User: The target is a PRC-barrel domain-containing protein from Actinomycetes.

Target sequence: MLFSEATGRTVISTSTAETVGTVAGLLIDAATARIVAVQLKKTSGNGDTLHWPDLTSFGADRVTVPNADVVTTATGTAADLGTKSTELLGKRLLTDAGTEIGTVDDIDFDPASGVVIALRTRDGAVDGDRLIGCGSYAVIVKHS

Starting nanobody, numbered sequentially: EVQLVESGGGLVQAGGSLRLSCVASGINIEEYAMAWYRQPPGNERDWVATIVGRGTTYADSVKGRFTVSRDNAKNTLYLQMNSLEPEDTATYYCWDMEQGIWGQGTLVTVSS

Reply: All structures and outcomes here come from computed predictions, not from measurements.

User: How do Thr50→Trp and Gly100→Ala in the nanobody change binding?

Reply: They sharply erode predicted binding, leaving no reliable pose. Thr50 in CDR2 sits against target Asp96 and hydrogen-bonds to its backbone, while Gly100 in CDR3 only grazes target Tyr137. Tryptophan may be too bulky for threonine's place, though the two effects cannot be separated.

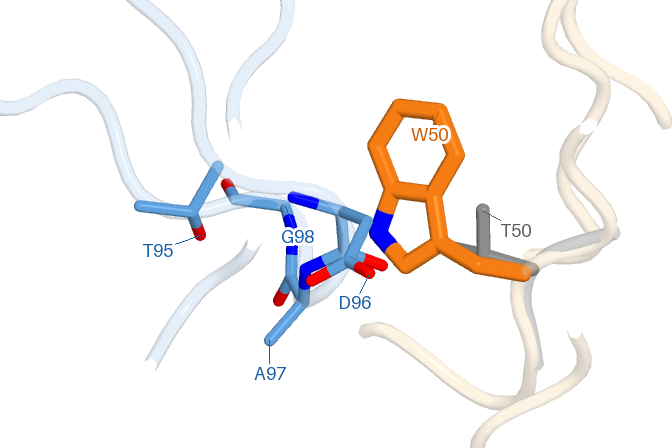
Thr50→Trp overlaid on the earlier pose near target Asp96 and Ala97, with the old side chain gray, the new one orange and target residues blue. These views use one predicted model apiece and draw its polar contacts as dashes; a bond that most other predictions lack is treated as absent in the text.

User: If we make Thr50→Gly and Glu98→Gly, do we lose affinity?

Reply: Yes, predicted affinity falls steeply, and the model cannot place the mutant confidently. Glu98 in CDR3 rests on target Gly133, Cys134 and Ile140, and forms backbone hydrogen bonds with target Ser136, Tyr137 and Ala138. Glycines remove both side chains and may also loosen that backbone pairing.

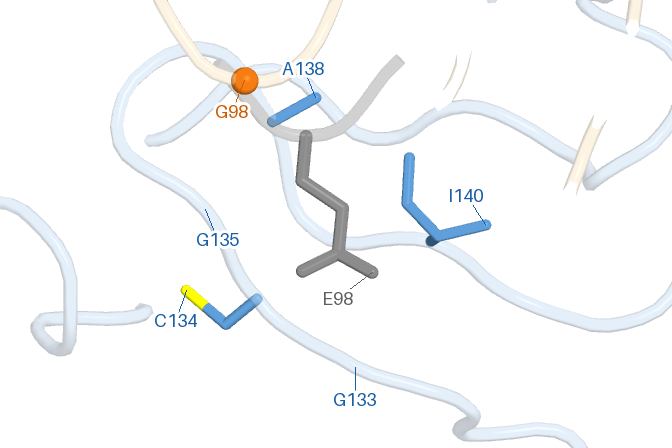
Glu98→Gly beside target Gly133, Cys134 and Ile140.

User: Does Gln99→Pro affect how the nanobody binds?

Reply: It seems to: predicted binding improves, making this the current lead. Gln99 in CDR3 brushes target Ser136 and Tyr137, and proline makes no lasting contact, but the pose shifts. Nanobody Glu31 gains a backbone hydrogen bond with target Ser136, Tyr32 meets target Tyr137, and Tyr37 bonds to the backbone of target Ala97. Nanobody Trp95 leaves target Leu94 and Tyr137. Proline probably acts indirectly, by reshaping the loop.

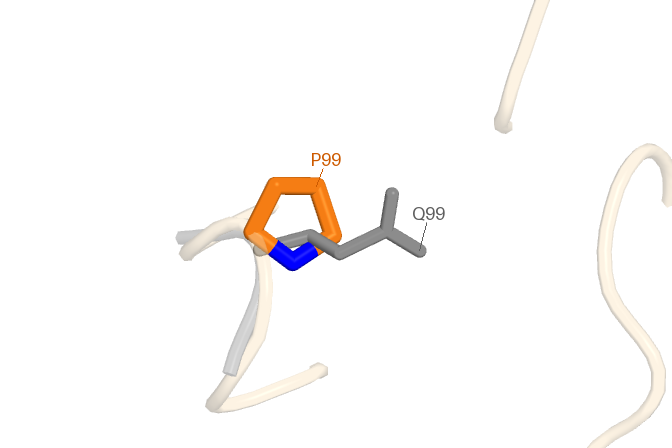
Gln99→Pro with the old binder overlaid on the new pose and no target residue close enough to draw.

User: Is binding gained or reduced with Gly53→Glu and Gly55→Asp?

Reply: Greatly reduced in the prediction, with no dependable pose. These CDR2 glycines skim the target, Gly53 at Cys134 and Gly55 at Ala31 and Ile132. Charged side chains may be hard to fit against that largely nonpolar surface.

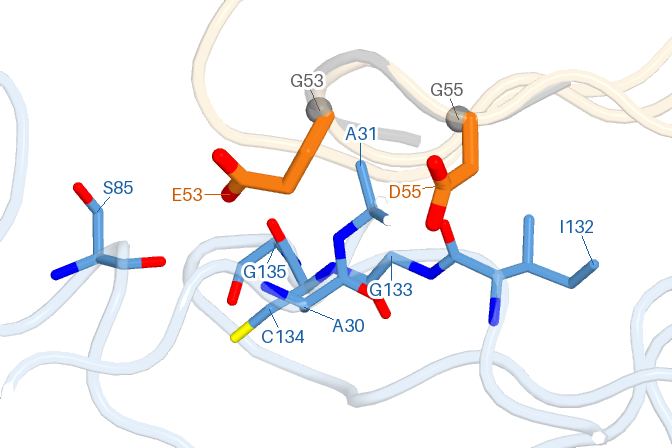
Gly53→Glu and Gly55→Asp overlaid on the earlier pose near target Ala31, Ile132 and Cys134.

User: Is binding preserved, improved or reduced following Glu31→Asp?

Reply: Preserved, by prediction, so the current lead stays. This CDR1 residue keeps its backbone hydrogen bond with target Ser136. The shorter aspartate adds another bond to that serine and touches target Tyr137, without evident benefit.

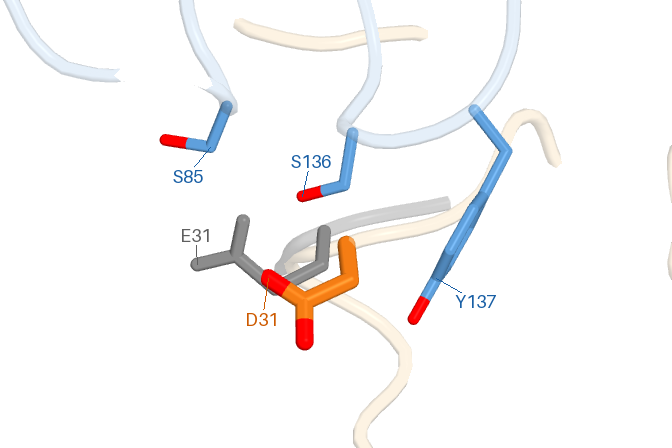
Glu31→Asp beside target Ser136 and Tyr137.

User: Would Thr56→Ile and Thr57→Ser disrupt binding?

Reply: No, they enhance predicted binding, and both join the current lead. In CDR2, Ile56 only grazes target Ile132, as threonine does. Ser57 retains the hydroxyl, the hydrogen bond to target Asp96, and the packing against Asp96 and Ile132. These unchanged contacts do not explain the gain.

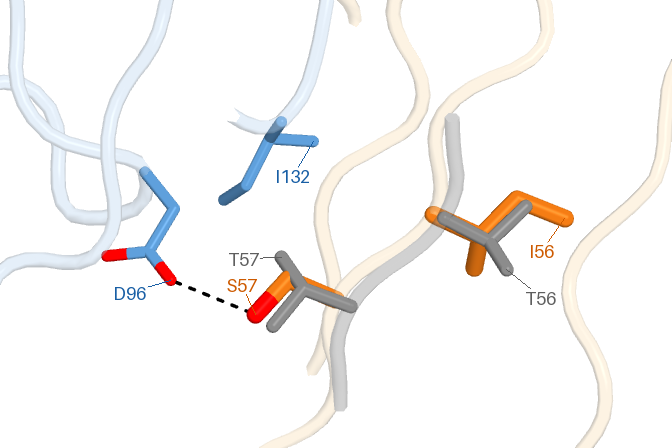
Thr56→Ile and Thr57→Ser beside target Asp96 and Ile132.

User: Explain briefly how Met97→Ser and Glu98→Trp change binding.

Reply: They erode predicted binding severely. In CDR3, Met97 lies against target Asp96, whereas serine merely brushes target Leu94 and Tyr137. Glu98 in the current lead forms a salt bridge with target Arg92, which uncharged tryptophan cannot supply, though it still touches Tyr137. Either loss could contribute.

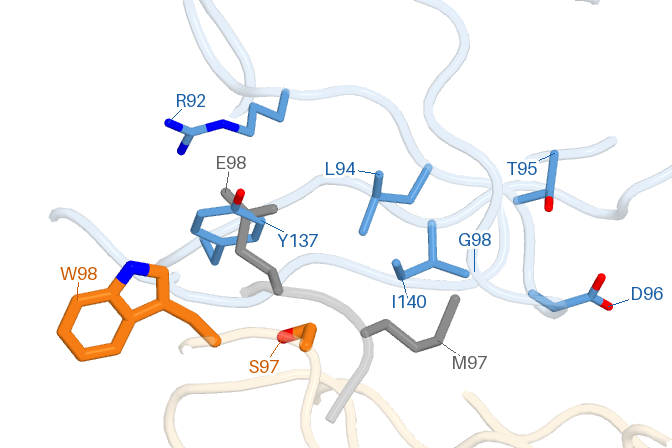
Met97→Ser and Glu98→Trp near target Arg92, Asp96 and Tyr137.

User: Do Val52→Ala and Ser57→Gln cost affinity?

Reply: Yes, expected affinity drops heavily, and no trustworthy pose emerges. Val52 in CDR2 covers a nonpolar target patch of Ile132, Gly133, Cys134 and Ile140. Alanine may underfill it, while glutamine may be too long to reproduce serine's bond to target Asp96.

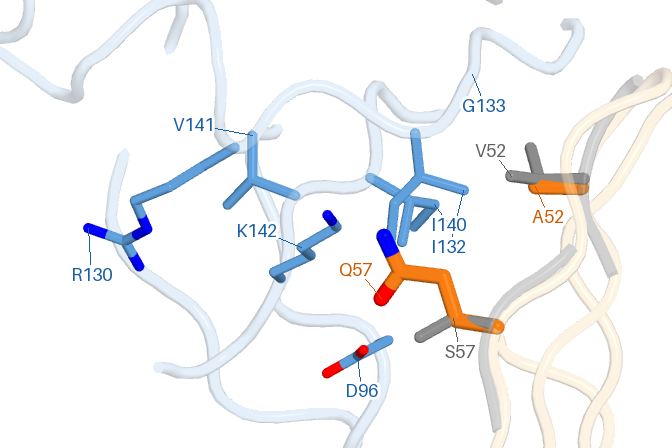
Val52→Ala and Ser57→Gln overlaid on the earlier pose near target Asp96, Ile132 and Ile140.

User: Tell me whether Glu31→Asp affects binding now that Ile56 and Ser57 are present.

Reply: It doesn't appear to in the prediction, and the current lead stands. Aspartate again keeps the backbone bond to target Ser136 and adds another, suggesting that either acidic residue serves here.

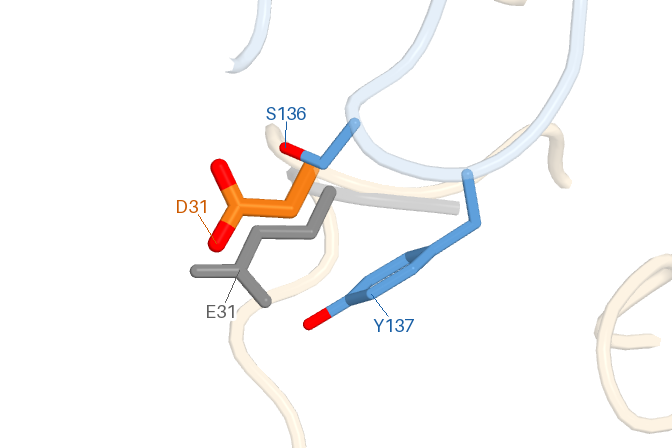
Glu31→Asp next to target Ser136 and Tyr137.

User: Is binding gained or reduced with Met34→Leu?

Reply: Neither; predicted binding is about the same, so methionine stays. Neither hydrophobic side chain engages the target steadily from this CDR1 position. Nanobody Glu31 loses its packing on target Ser136 at no apparent cost.

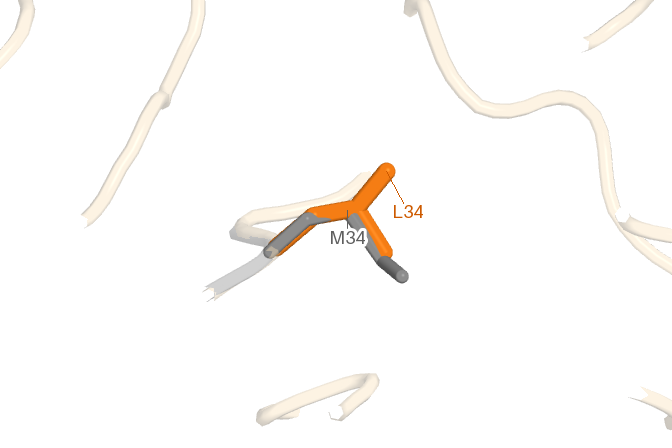
Met34→Leu, with no target residue near enough to draw.

User: Following Glu31→Asp and Pro99→Leu, is binding preserved, improved or reduced?

Reply: Improved, as modelled, and this mutant becomes the current lead. Leu99 lays a hydrophobic side chain against target Tyr137, where proline has no steady contact, and Asp31 keeps the backbone pairing with target Ser136. Nanobody Tyr32 now also touches Ser136. Nanobody Glu98 gives up its salt bridge with target Arg92 but gains contact with target Gly135 and a bond to the Ser136 backbone. Since Glu31→Asp alone is neutral, leucine probably drives the gain.

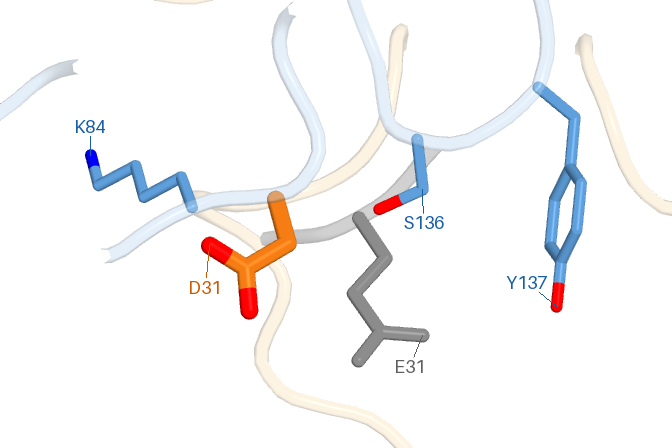
Glu31→Asp near target Lys84, Ser136 and Tyr137.

User: Would Asp31→Asn and Val52→Pro disrupt binding?

Reply: Yes, predicted binding is badly disrupted. Asn31 loses the bonds to target Ser136 and only grazes target Lys84, and nanobody Tyr32 also leaves Ser136. Pro52 retains only Ile132 from valine's target patch. Proline may distort CDR2, but neither replacement is isolated.

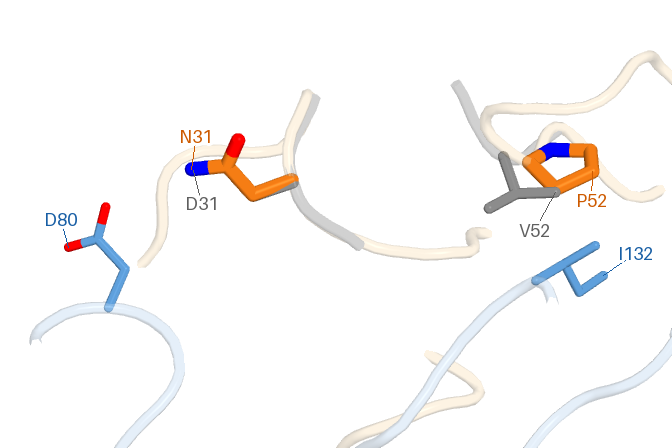
Asp31→Asn and Val52→Pro near target Asp80 and Ile132, with the old binder overlaid on the new pose.

User: How does Met34→Leu change binding with Asp31 and Leu99 in place?

Reply: It leaves predicted binding essentially as is, and is not carried forward. Both side chains again lack stable target contact, which probably explains the tolerance.

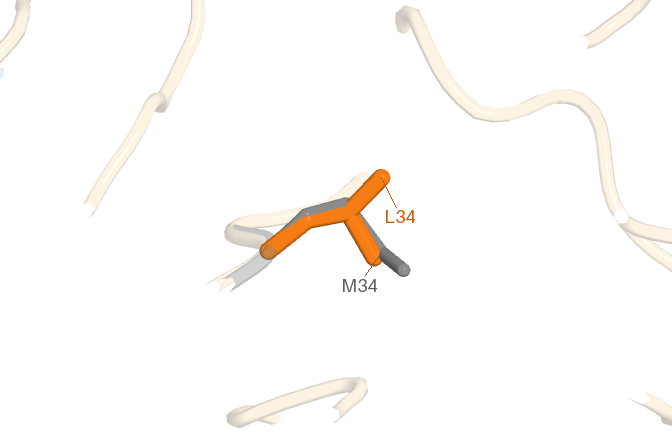
Met34→Leu, with no target residue within drawing range.

User: If we make Glu30→Asp and Gly55→Val, do we lose affinity?

Reply: Yes, computed affinity falls a long way, and the pose becomes uncertain. Glu30 in CDR1 only skims target Lys84, as Gly55 does target Ile132. Both mutants that replace Gly55 fare poorly, hinting that the turn needs glycine's flexibility or small size, though each carries a second replacement.

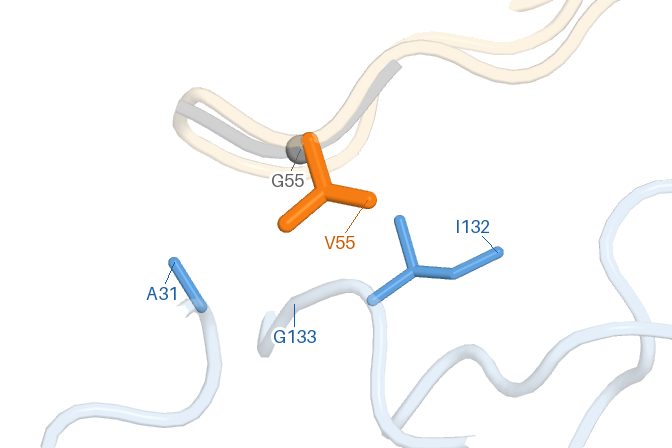
Gly55→Val overlaid on the earlier pose near target Ala31, Ile132 and Gly133.

User: Tell me whether Asp31→Ser and Tyr32→Ile affect binding.

Reply: They seem to: predicted binding weakens greatly. Asp31 bonds to target Ser136, and Tyr32 lies against Ser136 and Tyr137, but neither new CDR1 residue holds a contact. The pose shifts, drawing nanobody Val52 off target Gly133 and Cys134 while nanobody Glu98 moves onto them. CDR1's grip may help set the overall orientation.

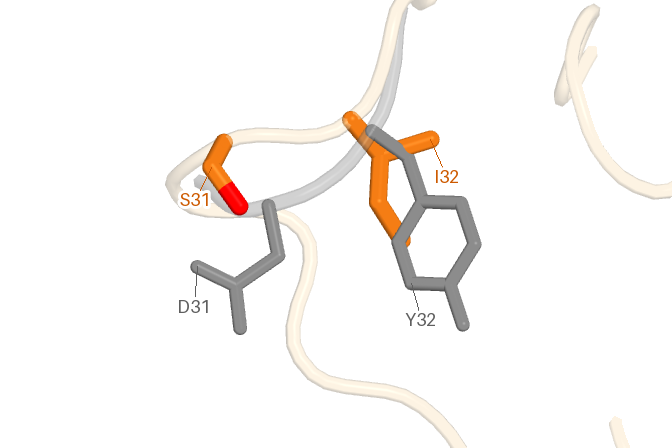
Asp31→Ser and Tyr32→Ile with the old binder overlaid on the new pose and no target residue close enough to draw.

User: Is binding gained or reduced with Tyr32→Val and Val52→Leu?

Reply: Strongly reduced, the model predicts. Val32 still reaches target Tyr137 but not Ser136. Leu52 trades target Ile132 for Gly135, and nanobody Arg54 comes away from target Ala31. Both new residues are hydrophobic, so shape probably matters as well as hydrophobicity.

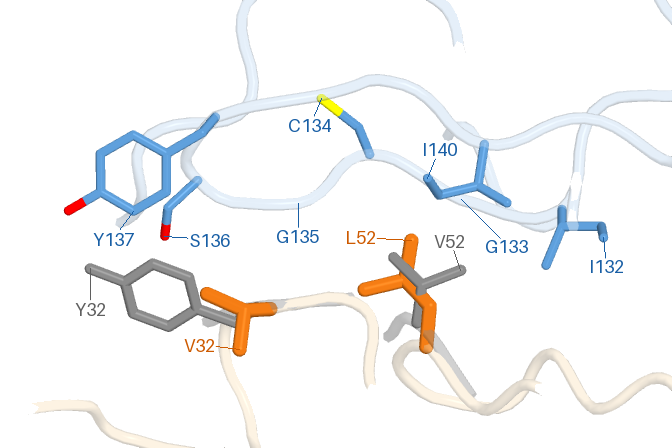
Tyr32→Val and Val52→Leu near target Ile132, Gly135, Ser136 and Tyr137.

User: Is binding preserved, improved or reduced following Asp31→Tyr and Val52→Ile?

Reply: Reduced by a wide margin in the prediction. The pose shifts, and nanobody Tyr31 and Tyr32 leave the target's Ser136 loop for its Lys84. Ile52 keeps only target Ile132, and nanobody Ala33 loses target Ile140. Extra bulk at either position could be responsible.

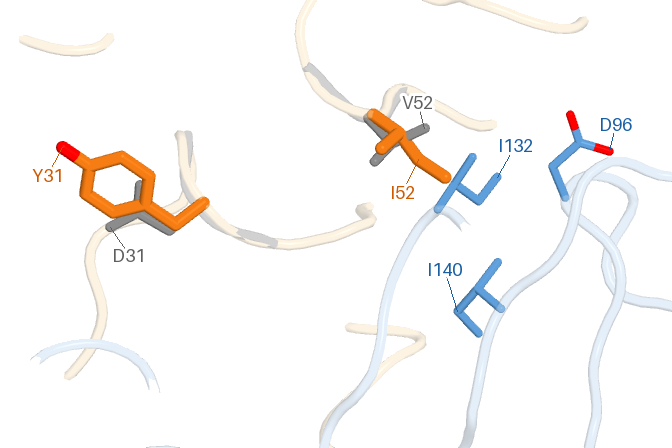
Asp31→Tyr and Val52→Ile near target Asp96, Ile132 and Ile140, with the old binder overlaid on the new pose.

User: Which design is best overall, and what does this target want?

Reply: The best carries Glu31→Asp, Thr56→Ile, Thr57→Ser and Gln99→Leu, the last by way of proline. Its predicted binding is far better than the starting nanobody's, and its interface is confidently modelled.

Final sequence: EVQLVESGGGLVQAGGSLRLSCVASGINIEDYAMAWYRQPPGNERDWVATIVGRGISYADSVKGRFTVSRDNAKNTLYLQMNSLEPEDTATYYCWDMELGIWGQGTLVTVSS

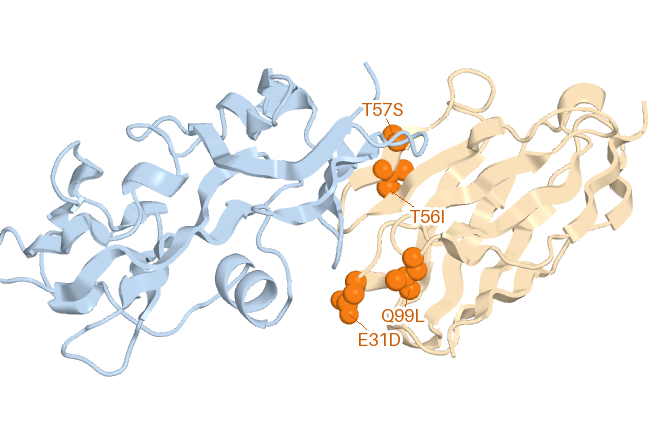
The final complex, with the target pale blue, the binder pale orange and side chains that differ from the start as orange spheres.

The predictions favor a grip on three target regions. At the target's Ser136 and Tyr137 loop, they favor an acidic nanobody residue 31 pairing through its backbone, aromatic Tyr32, hydrophobic Leu99, and Glu98 hydrogen-bonding to the target backbone. On the nonpolar patch around target Ile132 and Ile140, they favor compact Val52 and Ala33. Around target Asp96 and Ala97, they favor the small hydroxyl-bearing Thr50 and Ser57, supported by Met97 and framework Tyr37 and Trp47. At the edge, nanobody Arg54 forms a salt bridge with target Asp29.

They disfavor resizing nanobody residues 50 and 52, adding side chains at Gly53 or Gly55, removing Tyr32's ring, and replacing Glu98 with glycine or tryptophan. These cautions all come from paired replacements, so the cost of each alone remains uncertain.